# A helical minibinder against DnaJ homolog subfamily B member 9

This site asks a binder to cover a greasy, aromatic surface while accommodating the charges around it. The target, DnaJ homolog subfamily B member 9, presents a cluster of phenylalanines and a tryptophan, bordered by acidic and basic side chains and a short polar loop. All structures and outcomes here come from computation, and no affinity has been measured.

Target sequence: MANKRDYYEILGIKRNASEKEIKKAFRNLAIKYHPDKNKDPGAEDKFREIATAYDVLSDKEKRKQYDQFGETDNMANKFTNANFQDIFSNFEDIFQMW

Starting binder, 76 residues: SLMVEALKQRLYMKLYLRGFKLFQDIIVDRAYKMNDAEARGASDEELDAIDAEFATRMAALKKEYYGTKARIEAIN

Modelled complex:
């Protein structure tokens, strides 16, 4: 899809980023989009987006699969949901990963 | 009944909003502590201890979250 960003773009890092660089990028973005500091209407969606990207890129096996095959259908549905039940399920999917 | 289902929907919304906020709080608090520890030159062992503390907090949040969810689902 033309409007999908890859997980490296979401975290603002290069494809060859080290595990340490991935962690630091995530920490800085999580602080940026925390509701105490960011009142923009899209901040919650951004937080979920960066959390999903981090879940994949911070795990060596998930990252390897992502680098080889790209985003799976399971992962892709987390960002395109438009109603509360889909947003709720998406949060729980992310929450379970953590 | 329609009244019970309306109540459950309000309770699920409240559960989501609180759960997501606490999830964000834990992640951001960890991020601040990790950034500070790295700036001080903390060892990998110290960084792992920070991660273990926040993994414990995340597990506690999950237990509370899913416990509350089960109570909501049991409402007749």
């Amino acid at each position: 899809m033309a409007n999908k960003r890859d997980y490296y773009e979401i975290l603002g890092i290069k494809r060859n980023a080290s595990e340490k660089e991935i962690k630091k990028a995530f920490r800085n973005l999580a602080i940026k989009y925390h509701p105490d500091k960011n009142k923009d209407p899209g901040a919650e969606d951004k937080f979920r987006e960066i959390a999903t990207a981090y879940d994949v890129l911070s795990d060596k096996e998930k990252r390897k699969q992502y680098d080889q095959f790209g985003e799976t259908d399971n992962m892709a549905n987390k960002f395109t949901n438009a109603n509360f039940q889909d947003i709720f399920s998406n949060f729980e999917d992310i929450f379970q990963m953590w | 009944s329609l009244m019970v289902e309306a109540l459950k929907q309000r309770l699920y919304m409240k559960l989501y909003l609180r759960g997501f906020k606490l999830f964000q709080d834990i992640i951001v608090d960890r991020a601040y502590k990790m950034n500070d520890a790295e700036a001080r030159g903390a060892s990998d062992e110290e960084l792992d201890a920070i991660d273990a503390e926040f993994a414990t907090r995340m597990a506690a949040l999950k237990k509370e979250y899913y416990g509350t969810k089960a109570r909501i689902e049991a409402i007749n």

The binder's first helix runs the length of the site, from target F84 past F47 and the H34–K37 loop to R27. Its second helix covers the stretch from target F88 to W98. Each variant is built on the best design so far, the incumbent, and compared with it.

## The aromatic patch and its borders

I27L is computed to be unfavorable. In the incumbent, I27 of helix 1 sits among target F26, F47 and W98, whereas the variant cannot be placed on the target with confidence. Leucine has the same volume but branches one carbon farther out, so shape probably matters here as well as hydrophobicity.

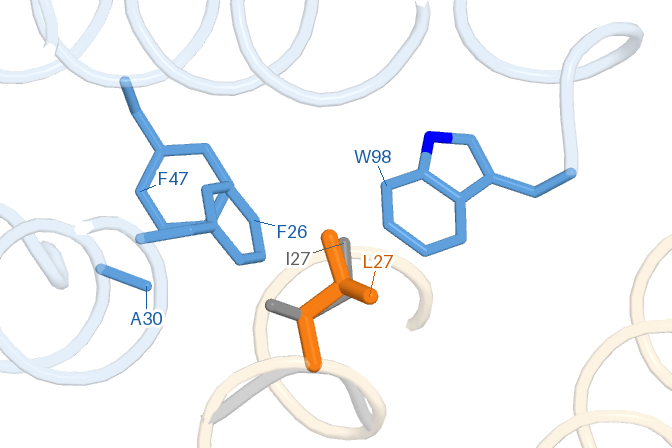
I27L beside target F26, F47 and W98, with the old side chain gray, the new one orange and the target blue. In every panel, a dashed line is a polar contact in that particular model; the description keeps to bonds found in a majority of the models.

G19F, Q24M and Y32E, all in helix 1, together give an unfavorable computed result. F19 only grazes target F91, as glycine did, and M24 keeps the contacts with P35 and F47. E32 still touches target I31 and turns a hydrogen bond with K37 into a salt bridge. On helix 2, however, Y66 loses target F95 and K69 loses F88. No single swap can be blamed.

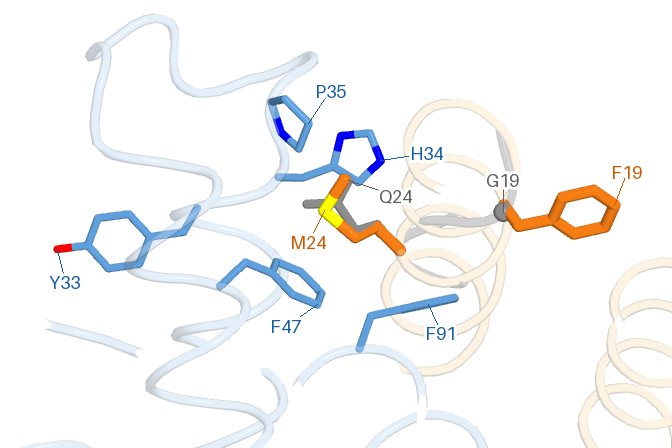
Q24M and G19F with target H34, P35, F47 and F91.

Y65W, on helix 2, is computed to be neutral. Tryptophan covers the same target residues as tyrosine, F88, F91, E92 and F95, but drops the hydrogen bond to E92. Nearby, binder K62 gains target W98 while losing its bond to the F95 backbone. Either ring seems adequate, and the incumbent stays.

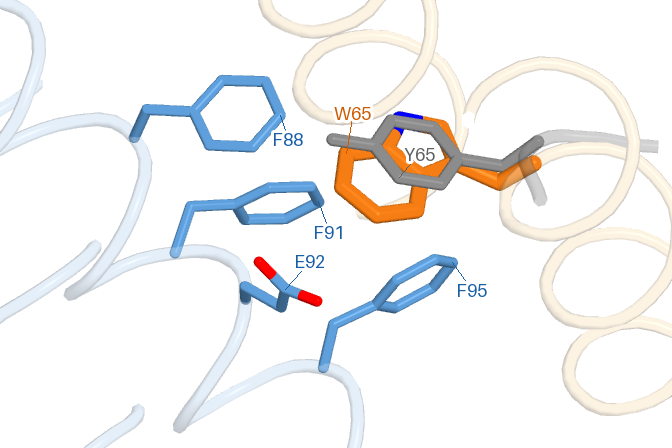
Y65W against target F88, F91, E92 and F95.

F20I comes out as strongly unfavorable in the computation. Binder F20 lies between target F47 and F91 and against the side chains of E44 and R48. With isoleucine there is no reliable model of the complex. A shorter, branched group presumably cannot span the space that the flat ring fills.

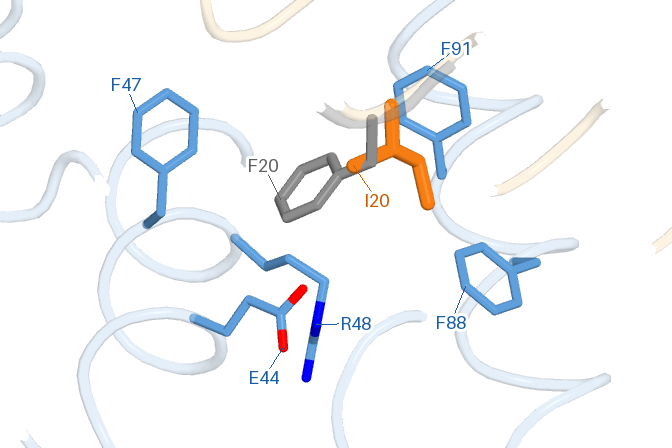
F20I amid target E44, F47, R48 and F91.

A31D is also computed to be highly unfavorable. Farther along helix 1, A31 rests against target R27 and I31, and the aspartate variant has no dependable placement. A nearby arginine might seem to invite an acid, but the likely cost is crowding and stripping water from a charge where a methyl group fitted.

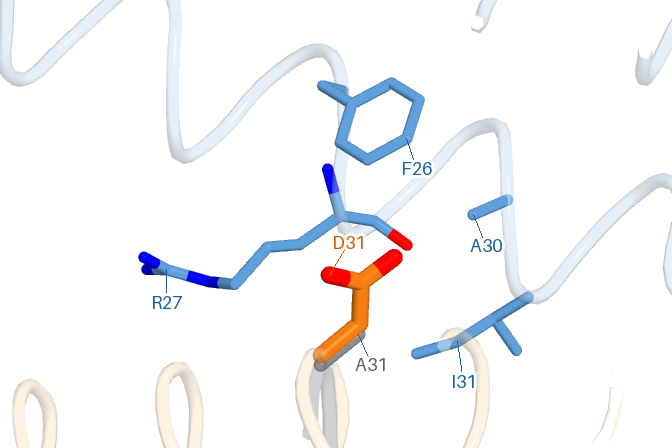
A31D, overlaid on the incumbent's pose, near target R27 and I31.

Combining I27Y, K62Y and Y65L is computed to be very unfavorable. The swaps enlarge the helix 1 residue beside target F26, F47 and W98, replace the helix 2 lysine that bonds to the backbone of F95, Q96 and W98, and remove the ring over F88 and F91. The modelled docking becomes uncertain. Position 27 is a suspect, given I27L, but the effects cannot be separated.

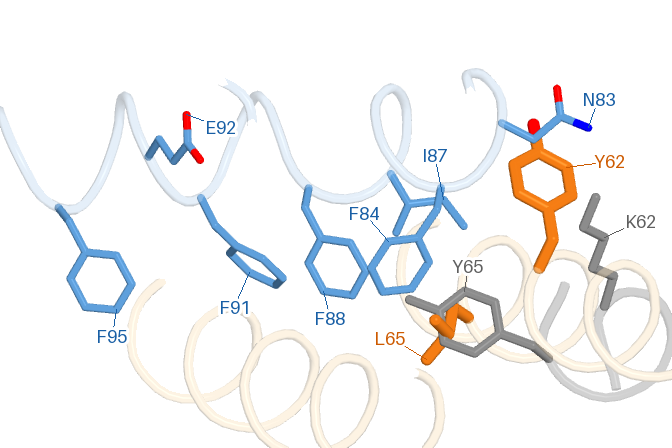
K62Y and Y65L with target F88, F91, E92 and F95.

For F23H, the computed effect is sharply unfavorable. F23 reaches from helix 1 into a hydrophobic pocket of target F91, I94, F95 and W98, and histidine leaves no trustworthy arrangement of the two chains. Its smaller, polar ring probably finds too little there to replace its hydrogen bonds with water.

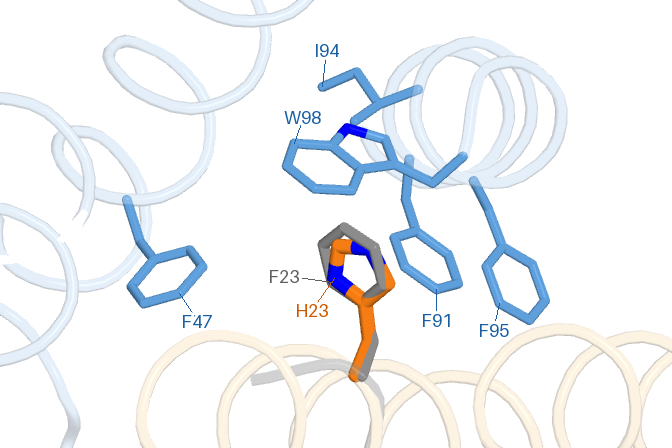
F23H, overlaid on the incumbent's pose, among target F91, I94, F95 and W98.

L17R, R57K and Y65W together are computed to be strongly favorable, and all are carried into the new incumbent. Neither position 17 on helix 1 nor 57 on helix 2 touches the target consistently, before or after. W65 keeps the tyrosine's contacts, this time including the hydrogen bond to target E92. Binder F54 gains target W98 as M58 loses it, F23 loses I94, and K62 loses its F95 backbone bond. These shifts do not explain so large a gain, and since Y65W alone was neutral, tryptophan cannot simply take the credit.

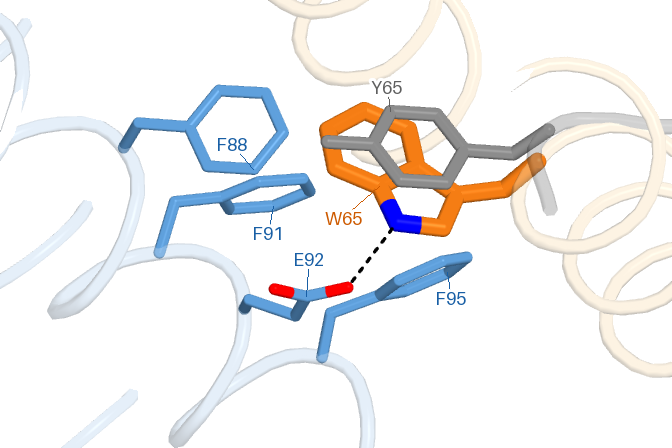
Y65W with target F88, F91, E92 and F95.

## Along helix 1, from target F84 to R27

M13V, Y16F and A31L are computed to be very unfavorable as a set. In the incumbent, M13 touches target F84, while Y16 lies against F84, I87, F88 and F91 and hydrogen-bonds to E44 and R48. The variant has no credible docked model. Losing the tyrosine hydroxyl could be responsible, as could forcing leucine into alanine's place beside target R27 and I31, or shortening residue 13.

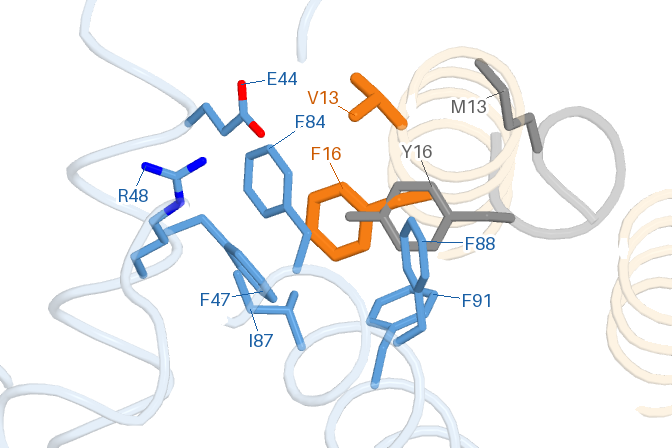
Y16F and M13V with target E44, R48, F84, I87, F88 and F91.

The computation finds Y12K, G19A and V28I strongly unfavorable. K12 keeps target F88 but gives up F84, and A19 makes fuller contact with F91. I28 retains target A30, H34 and F47 but loses I31. Although binder R17 gains a salt bridge to E44, the hold on the target loop weakens in the model: K21 loses P35 and its salt bridge to D36, and D25 loses its hydrogen bond to H34. Added bulk may displace the helix, though no swap is isolated.

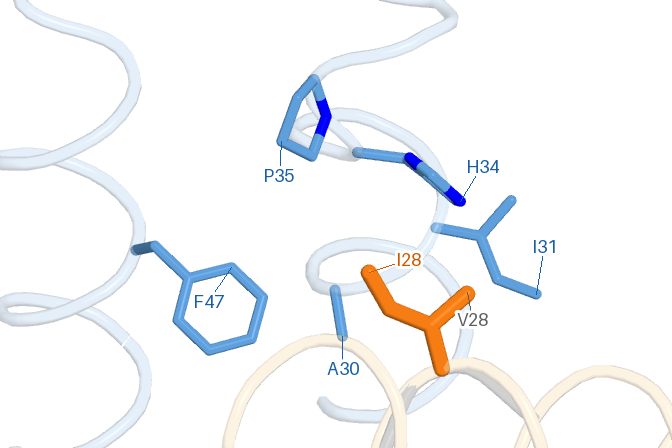
V28I beside target A30, I31, H34 and F47.

M13L, Q24Y and E38R produce a large unfavorable change in the computation, and the position of the binder is left unresolved. Binder M13 touched target F84, Q24 lay against P35 and F47, and E38 formed salt bridges with K24 and R27. Arginine would face those positive charges with another, and tyrosine may be too big beside the loop. Either is a plausible cause.

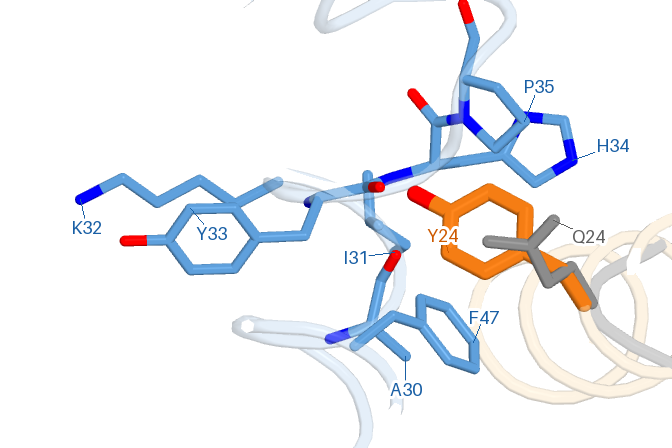
Q24Y, overlaid on the incumbent's pose, near target H34, P35 and F47.

## The outer edges and the target loop

With M13I, Y32L and K62W, the computed outcome is essentially unchanged. I13 keeps target F84, and L32 keeps I31 without the hydrogen bond to K37. On helix 2, W62 adds contact with target E92 and bonds to the backbone of F95 instead of Q96. Binder Y12 and L15 lose target F88, and Y16 loses its bond to E44. Gains and losses may cancel, and the swaps are not kept.

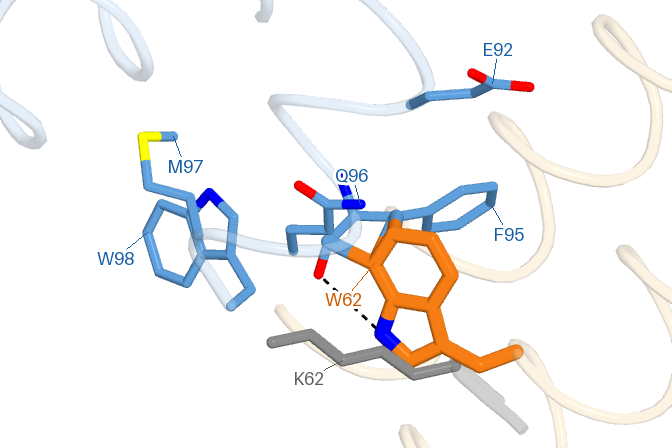
K62W with target E92, F95 and Q96.

Q24A is computed to be favorable and joins the incumbent. Alanine, midway along helix 1, still touches target P35 and F47. Binder F20 now reaches P35, and F23 adds A51 and I94. In exchange, binder K21 loses P35, W65 loses its hydrogen bond to E92, and K69 lies less closely against E92. The small, helix-favoring residue plausibly lets the neighboring rings seat more fully.

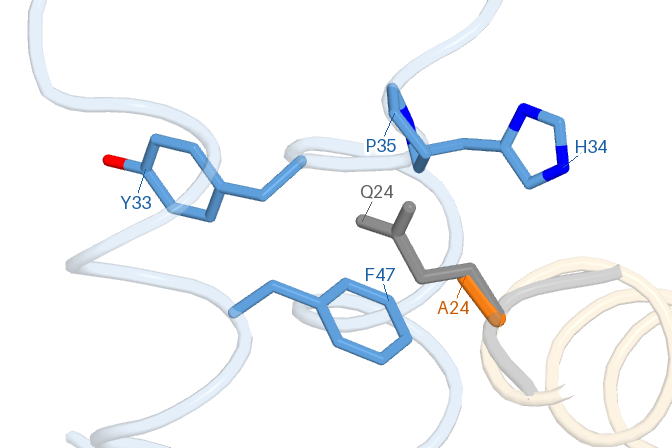
Q24A beside target H34, P35 and F47.

A24Q with R30N and Y32K makes no appreciable computed difference, so the incumbent stands. Glutamine again meets target P35 and F47, while binder F20 loses P35 and F23 loses I94. N30 gives up arginine's glancing contact with target Y54 and W98, and K32 keeps I31 but sits near the like charge of K37. Restored contacts, including binder M58 with target W98 and the W65 bond to E92, may offset the reversal at position 24.

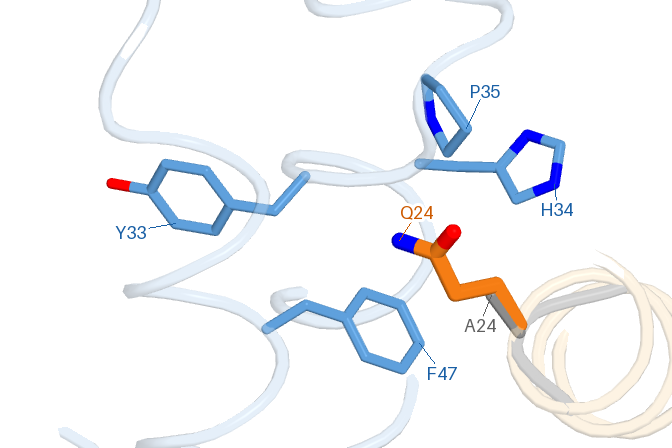
A24Q beside target H34, P35 and F47.

M13L on its own is computed to be neutral and is not retained. Leucine touches target F84 just as methionine does, suggesting that this edge of the site accepts either hydrophobic shape. That points toward Q24Y, E38R or both as the trouble in the earlier variant containing M13L.

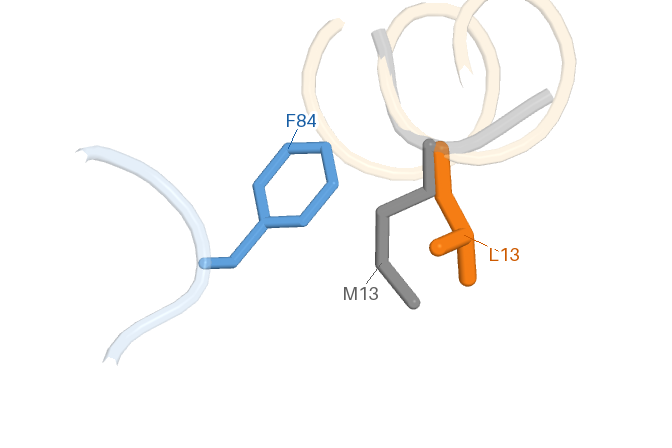
M13L next to target F84.

M3L, A24Q and Y32K are together computed to be unfavorable. Position 3, early in helix 1, has no consistent target contact with either side chain. Q24 keeps target P35 and F47, and K32 keeps I31. Binder K21 regains P35, but F20 loses it, F23 loses F47, and Y16 lies less closely against E44. This fits a preference for alanine at 24, although the other swaps may contribute.

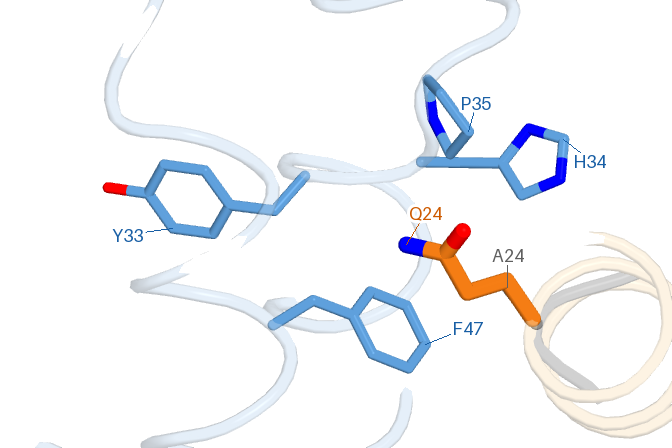
A24Q with target H34, P35 and F47.

Y12N, D25V and E38Q are computed to be markedly unfavorable, yielding no convincing complex. They remove the ring against target F84 and F88, the hydrogen bond to H34, and the charge paired with R27. Valine would relieve the like-charge approach of binder D25 to target D36, but any such benefit is evidently outweighed. Which loss matters most is unknown.

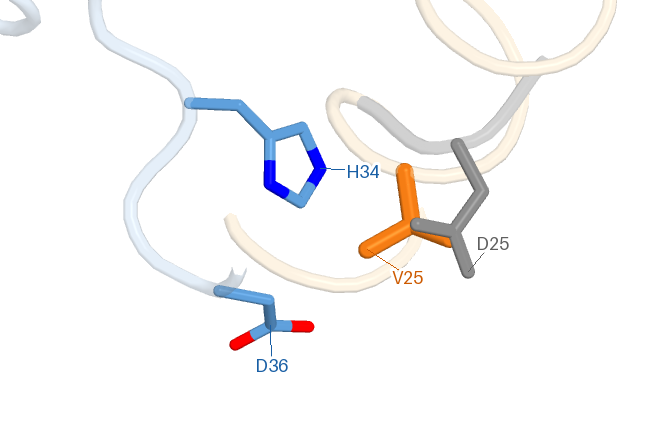
D25V near target H34 and D36.

## What the target wants

The best design carries L17R, Q24A, R57K and Y65W. Its interface is modelled with confidence, and it is computed to be far more favorable than the start.

Final sequence: SLMVEALKQRLYMKLYRRGFKLFADIIVDRAYKMNDAEARGASDEELDAIDAEFATKMAALKKEWYGTKARIEAIN

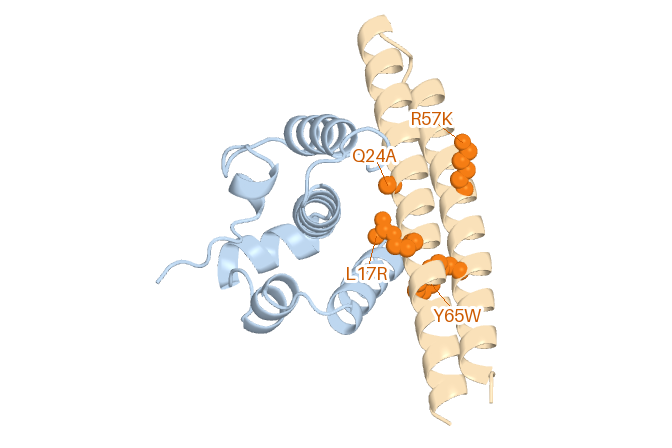
The final complex, with the target pale blue, the binder pale orange and side chains that differ from the start as orange spheres.

The predictions favor a closely fitted hydrophobic face on helix 1. Single swaps support phenylalanine at binder positions 20 and 23, against target F47, F91 and their neighbors, and isoleucine at 27, beside F26 and W98. They also favor alanine over glutamine at 24, next to target P35, and over aspartate at 31. On helix 2, a large aromatic at 65 covers target F88, F91 and F95. R17 and K57 are worth keeping with W65, although their contribution is unexplained.

Evidence from combined swaps is weaker, but favors keeping binder Y12 and Y16 over target F84 and F88, V28 against I31, D25 by H34, and an acid at 38 facing R27. Position 13 accepts methionine or leucine, and 32 and 62 appear to have some latitude. The predictions argue against polar or charged groups in the snug hydrophobic positions, against reshaping residues 20 and 27, and, more tentatively, against bulk at 24, 28 or 31 and positive charge opposite target R27.